Student: Which surface of the target does this binder cover?

Tutor: It covers a patch of beta strands on small ribosomal subunit protein uS17 from Lachnospira eligens. The binder is a nanobody that reaches them with its CDR1 and CDR3 loops. All structures here are models, and the effects on binding are predicted from those modelled interfaces, not measured.

Student: The target sequence is: MEERNLRKTRTGKVISNKMDKTIVVAVQDNVKHPLYNKIVKRTYKLKAHDENNECLIGDVVKVMETRPLSKDKRWRLVEIISRAK

The starting nanobody, numbered sequentially rather than by an antibody scheme, is: QVQLVETGGGLVQAGGSLRLSCATSGFIIRYLNNGWYRQAPGKERELVASISEDGRINYADSVKGRFTISRDNAKNTISLEMNSLKPDDTAVYYCNIAGPSFLGINNWGQGTQVTVSS

Co-folded model of the target and the binder:
């Protein structure tokens, strides 16, 4: 079965590019809080593979879930949606 | 470098039509909110039409049925077809590209003047 149907995508802002071929991306989503019964924002970080080291801090990027590349790196760069100025 | 450039404004008689175009670069616009706003002298800037990233289109009540927003993702262009123009539509028209606030994307063109004579 093609893994494409199981791969998730996320959009976020690059907050670190210090490691070779690796970016840290801040992502925010809306979740319903089980105790407050209202929508709250949740921000978290993920590590993604940037094969060509093309991302800069502040870039807005789309990343896609992939098989683990390391313990913490389970995502890869798909597109740079907008460059930081 | 990001850039938004509006064209297509001008002087037109009431009842006439204009097509505004916004050429964009530095964005992939289908992932973002796209909009046209206008500002008449002495008034606050107001939304005219928008296309959200999920494709939902919204119009101000004052323009429904007369204006049509569209985008061409391949050309990175946002357009506004304006029909049955009225003197009250006279304003500077701006295109806008925006995302959720935490992403820091909120960019405006310099605007194009639309003047509708009676």

What does the first step, Y to V at position 31 in CDR1, do?

Tutor: Computed binding goes down. The binder's Y31 lies against target K62, E79 and I81 and hydrogen-bonds to E79. Valine is shorter and has no polar group to offer, and the complex cannot be modelled reliably.

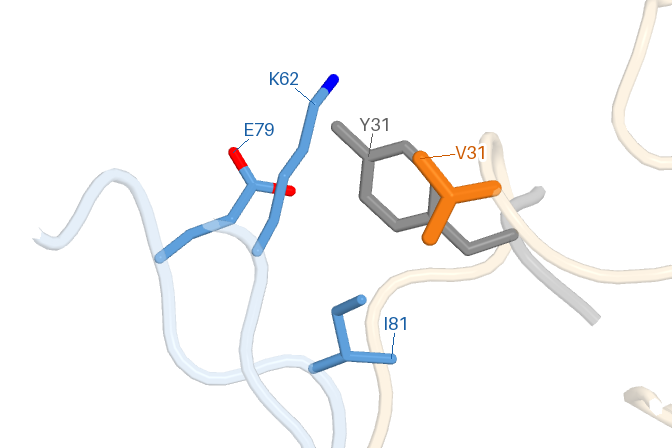
Y to V at binder position 31 beside target K62, E79 and I81, with the old side chain gray, the new one orange and target residues blue. The close-ups each come from a single predicted structure, whose polar contacts are dashed; the text counts only contacts that most of the models share.

Student: And L to T at position 103, in CDR3?

Tutor: The prediction is about level, so the parent sequence stays. Leucine touches target G12 and V60, with a backbone hydrogen bond to K13; threonine keeps only V60. Binder P100 and F102 pick up target T11 and G12, perhaps offsetting that and the loss of CDR1's polar links to E79.

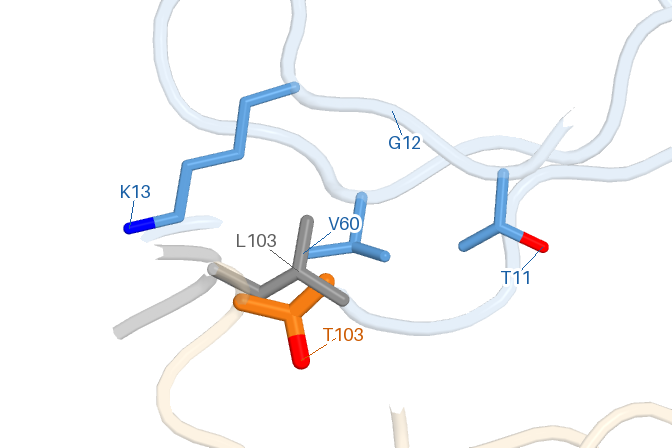
L to T at position 103, with target T11, G12, K13 and V60.

Student: What about Y to G at position 31?

Tutor: It is disfavored by the calculation, and no dependable pose emerges. Glycine removes the side chain altogether, so, as with valine, the likely cost is the ring's packing and its bond to target E79.

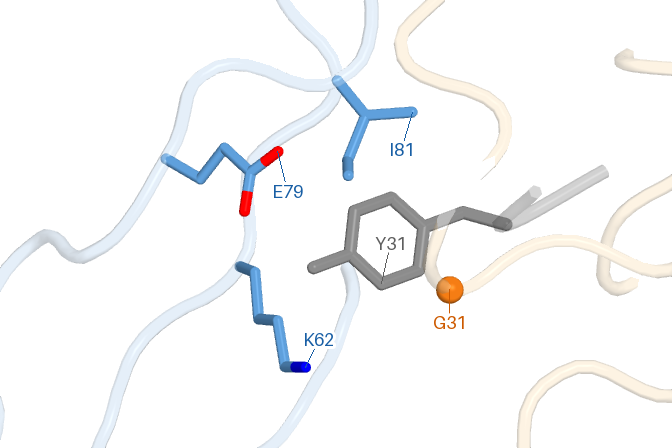
Y to G at position 31, with target K62, E79 and I81.

Student: Next door, L to P at position 32?

Tutor: That is expected to hurt badly. Binder L32 rests on target I81, while the proline variant has no clear placement. Proline restricts the backbone and lacks an amide hydrogen, so it may distort CDR1.

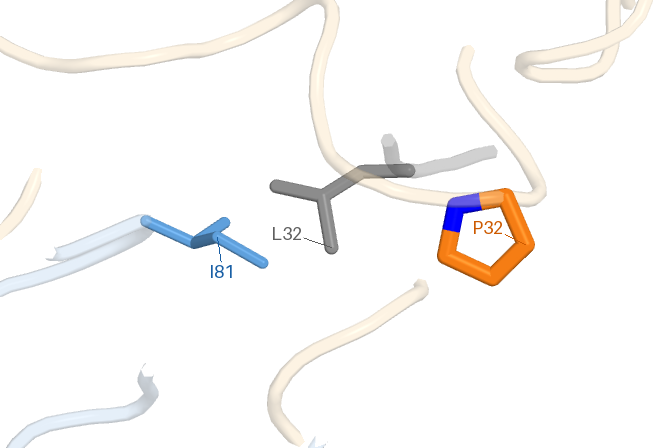
L to P at position 32, overlaid on the earlier pose, with target I81.

Student: How does L to Y at position 103 fare?

Tutor: It comes out ahead in the prediction and becomes the parent sequence. Tyrosine still covers target G12 and V60, adds packing on T11 and K13, and hydrogen-bonds to the backbone of T11 and Q28. A ring with a polar tip seems to suit exposed strands. Binder V2 and F27 also gain contact with target R83 and S82, respectively.

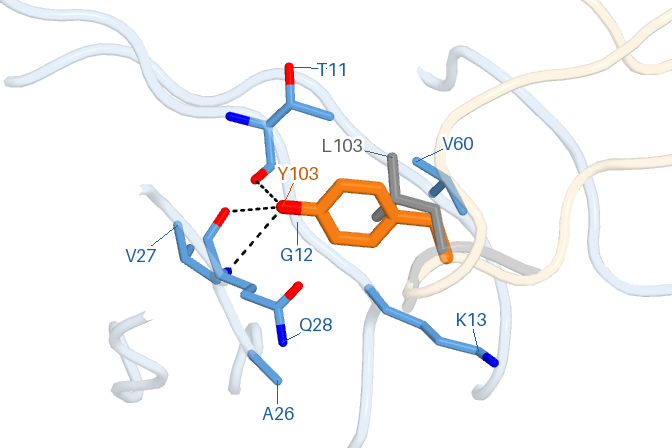
L to Y at position 103, with target T11, G12, K13, Q28, V60 and neighbors.

Student: Suppose we combine F to M at position 27, I to R at 28, Y to E at 103 and G to D at 104?

Tutor: Computed binding falls sharply, and the pose becomes uncertain. In the parent sequence, F27 touches target S82, I28 lies along E79 to I81, and Y103 covers its patch, while G104 has no stable contact. Putting charges at packing positions may be costly, but no single swap can be blamed.

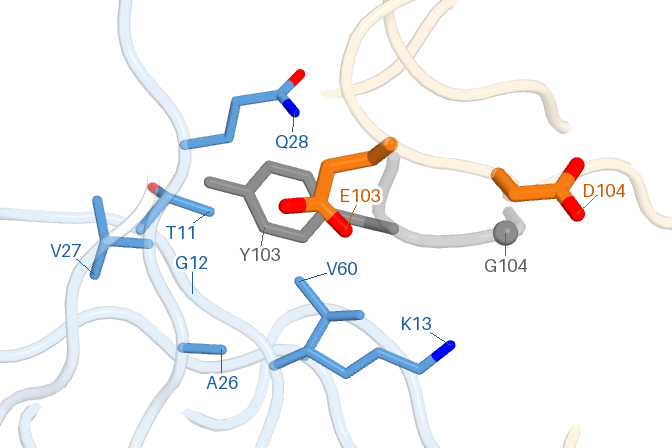
Y to E at position 103 and G to D at 104, overlaid on the earlier pose, with target residues including T11, Q28 and V60.

Student: What happens with R to K at position 30?

Tutor: The calculation is essentially indifferent, and arginine stays. Its salt bridge to target E79 disappears, and lysine finds no lasting partner, which suggests the bridge contributes little.

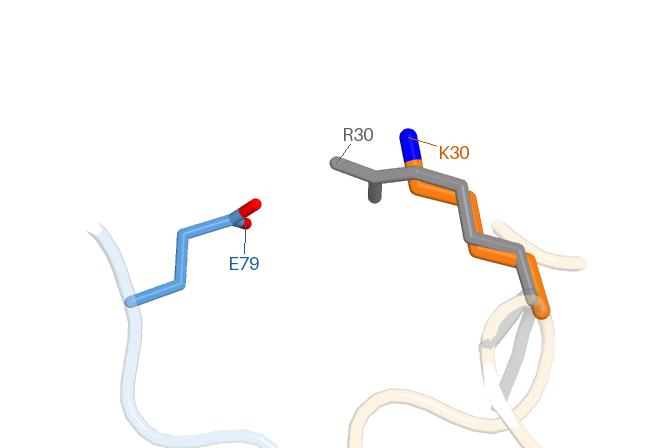
R to K at position 30, with target E79.

Student: And Y to W at position 31?

Tutor: That is computed to be strongly unfavorable. Tyrosine by now hydrogen-bonds to both target K62 and E79. Tryptophan keeps the E79 bond and packs on K62 and I81, but gives up the K62 bond. Binder V2 and G26 lose target R83, and I28 loses E79, so the larger ring may fit poorly in this version of the loop.

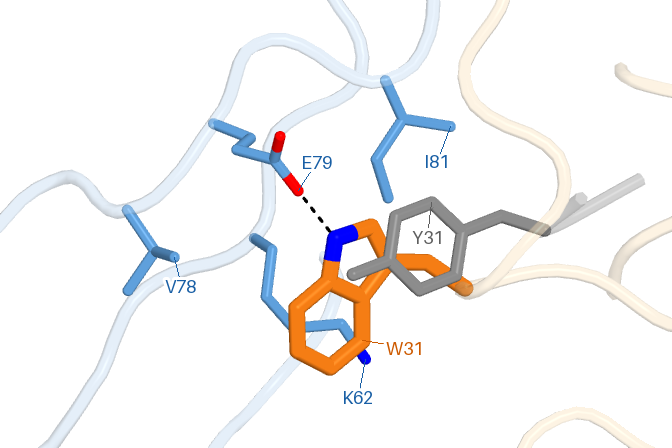
Y to W at position 31, with target K62, V78, E79 and I81.

Student: What does Y to I at position 103 do?

Tutor: It falls far behind in the prediction, without a trustworthy pose. Isoleucine cannot make tyrosine's side-chain bonds to the target backbone, though that hardly explains so large a drop, since leucine cannot either.

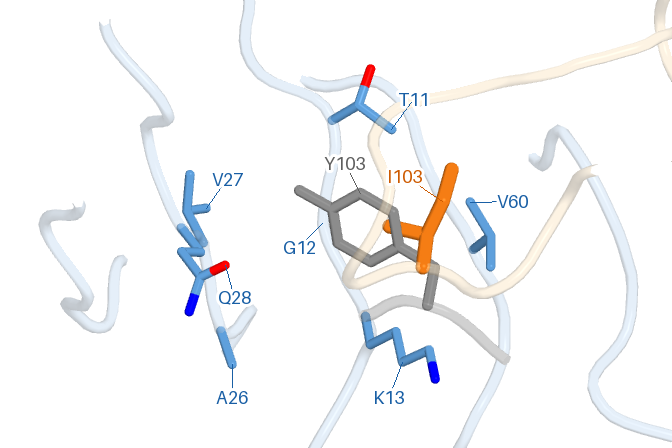
Y to I at position 103, with target T11, G12, K13, Q28, V60 and neighbors.

Student: How about L to M at position 32?

Tutor: The swap is expected to hurt. Methionine keeps target I81 and reaches S82, while binder F27 loses S82. The longer, more flexible chain may simply displace a neighbor's contact.

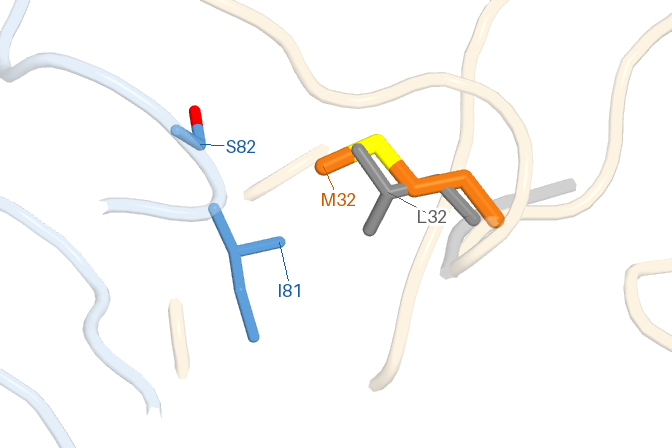
L to M at position 32, with target I81 and S82.

Student: Now take Y to R at position 31, F to T at 102, Y to L at 103 and G to L at 104.

Tutor: The calculation heavily disfavors the set, and the binder's placement is unresolved. Three aromatic rings go at once, including F102, which lies on target A26, V27, Q28 and T43. Lost packing is a plausible cause, but the swaps cannot be separated.

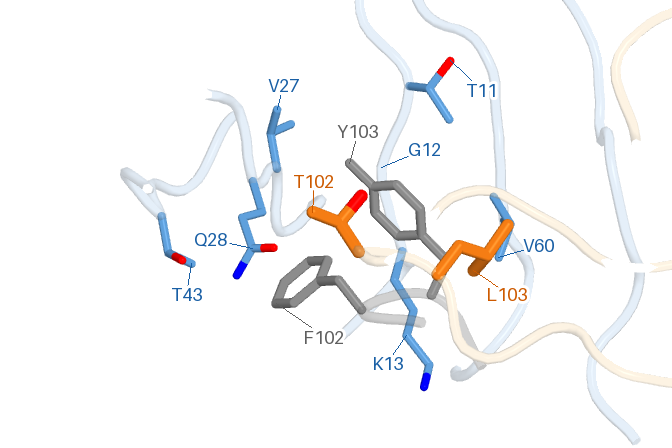
Y to L at position 103 and F to T at 102, overlaid on the earlier pose, with target residues including V27, Q28, T43 and V60.

Student: And G to D at position 26, I to V at 28, L to S at 32 and N to S at 106?

Tutor: Computed binding goes far down, with no convincing pose. In the parent sequence, G26 and I28 pair backbone to backbone with target R83 and I81, L32 rests on I81, and N106 only grazes K85. The combination may unsettle CDR1, though the responsible swap is unknown.

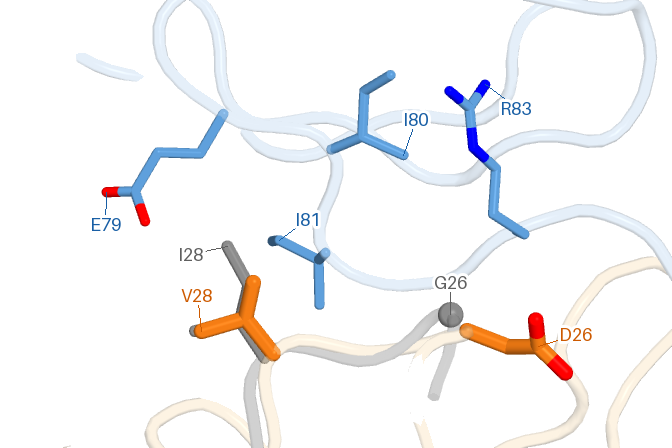
I to V at position 28 and G to D at 26, overlaid on the earlier pose, with target E79, I80, I81 and R83.

Student: What about I to V at position 28, R to K at 30, Y to W at 31 and G to A at 99?

Tutor: Together they are computed to be favorable, giving a new parent sequence. V28 keeps its backbone bond and packing with target I81 but sheds E79 and I80. K30 forms a salt bridge to E79, W31 bonds to E79 and lies on K62 and I81, and A99 makes no regular contact. The links to R83 go.

Tryptophan alone is predicted to hurt, so context matters. A smaller residue at 28 might accommodate it, but the contacts don't establish that, and no swap earns individual credit.

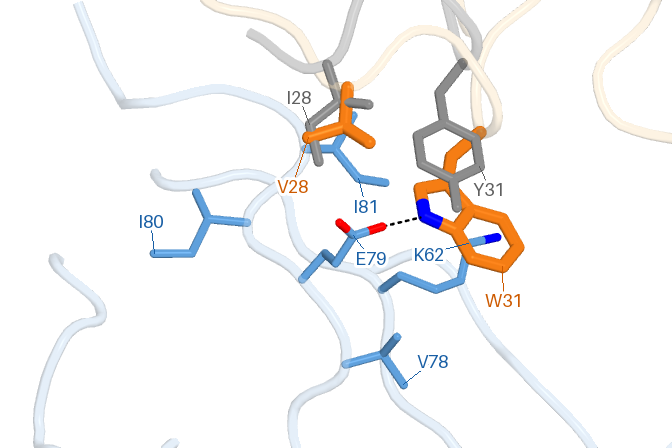
Y to W at position 31 and I to V at 28, with target K62 and V78 through I81.

Student: From there, what does Y to L at position 103 give?

Tutor: It comes out behind in the prediction. Leucine still covers target T11, G12 and V60 but loses the hydrogen bonds to the T11 and Q28 backbone, suggesting that tyrosine's hydroxyl matters. Binder F102 also gains target V27 while losing T43 and its backbone bond to K13.

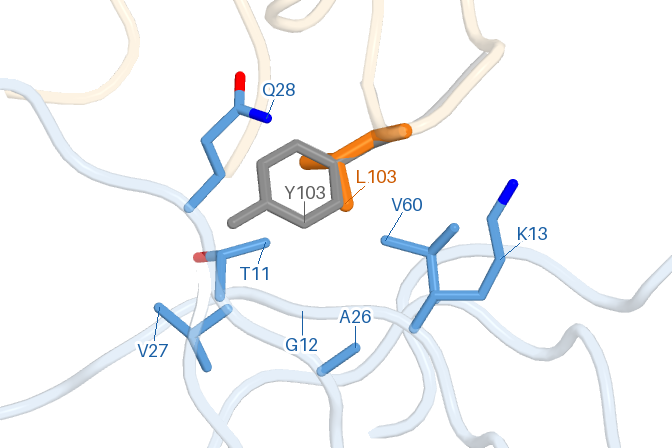
Y to L at position 103, with target T11, G12, K13, Q28, V60 and neighbors.

Student: And F to L at position 27?

Tutor: Computed binding goes up, and leucine joins the parent sequence. Both side chains sit against target S82, so the contacts don't explain the gain.

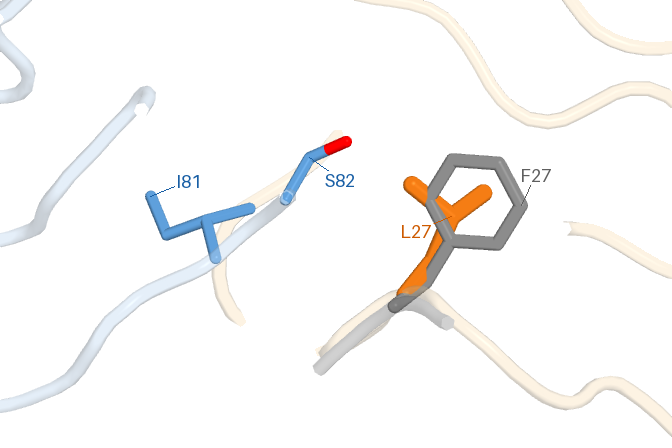
F to L at position 27, with target I81 and S82.

Student: What about V to N at position 28?

Tutor: That is strongly disfavored by the calculation. Asparagine retains the backbone bond and packing with target I81, and replaces packing on E79 with a hydrogen bond. That bond probably fails to repay the cost of taking a polar amide out of water beside I81.

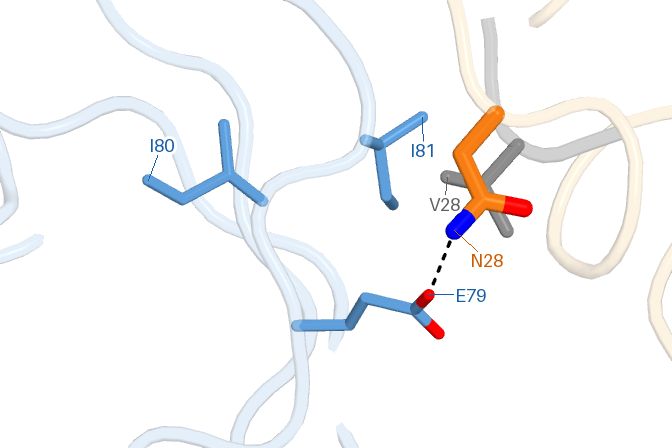
V to N at position 28, with target E79, I80 and I81.

Student: Which design is best overall?

Tutor: The one carrying L27, V28, K30, W31, A99 and Y103. It is predicted to bind far better than the start, with moderate confidence in its interface.

Its sequence is: QVQLVETGGGLVQAGGSLRLSCATSGLVIKWLNNGWYRQAPGKERELVASISEDGRINYADSVKGRFTISRDNAKNTISLEMNSLKPDDTAVYYCNIAAPSFYGINNWGQGTQVTVSS

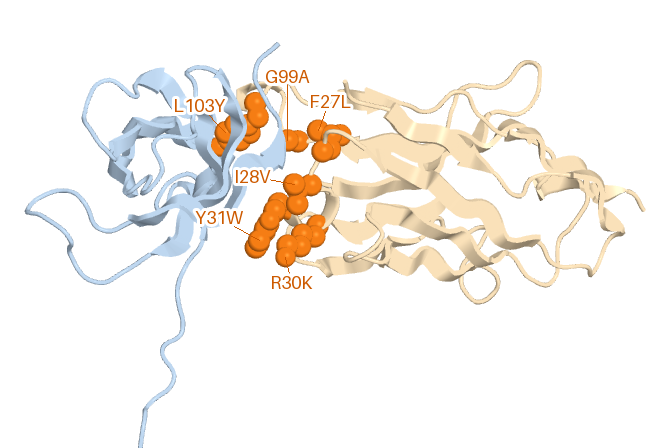
The final complex, with the target pale blue, the binder pale orange and side chains that differ from the start as orange spheres.

Student: So what does this target want from a binder?

Tutor: The predictions favor nonpolar packing around target I81 and S82: leucines at binder positions 27 and 32, and valine or isoleucine at 28, whose backbone pairs with I81. At 31 they favor an aromatic that hydrogen-bonds to target E79, with tryptophan favored only alongside its accompanying swaps. The salt bridge from position 30 appears dispensable.

In CDR3 they favor tyrosine at 103, covering target T11, G12 and V60 while bonding to the backbone. Beside it, F102 lies on target A26, Q28 and T43, and I105 on V60 and S82, though neither is tested alone. The predictions advise against small residues at 31, proline or methionine at 32, asparagine at 28, and trading tyrosine at 103 for an aliphatic side chain.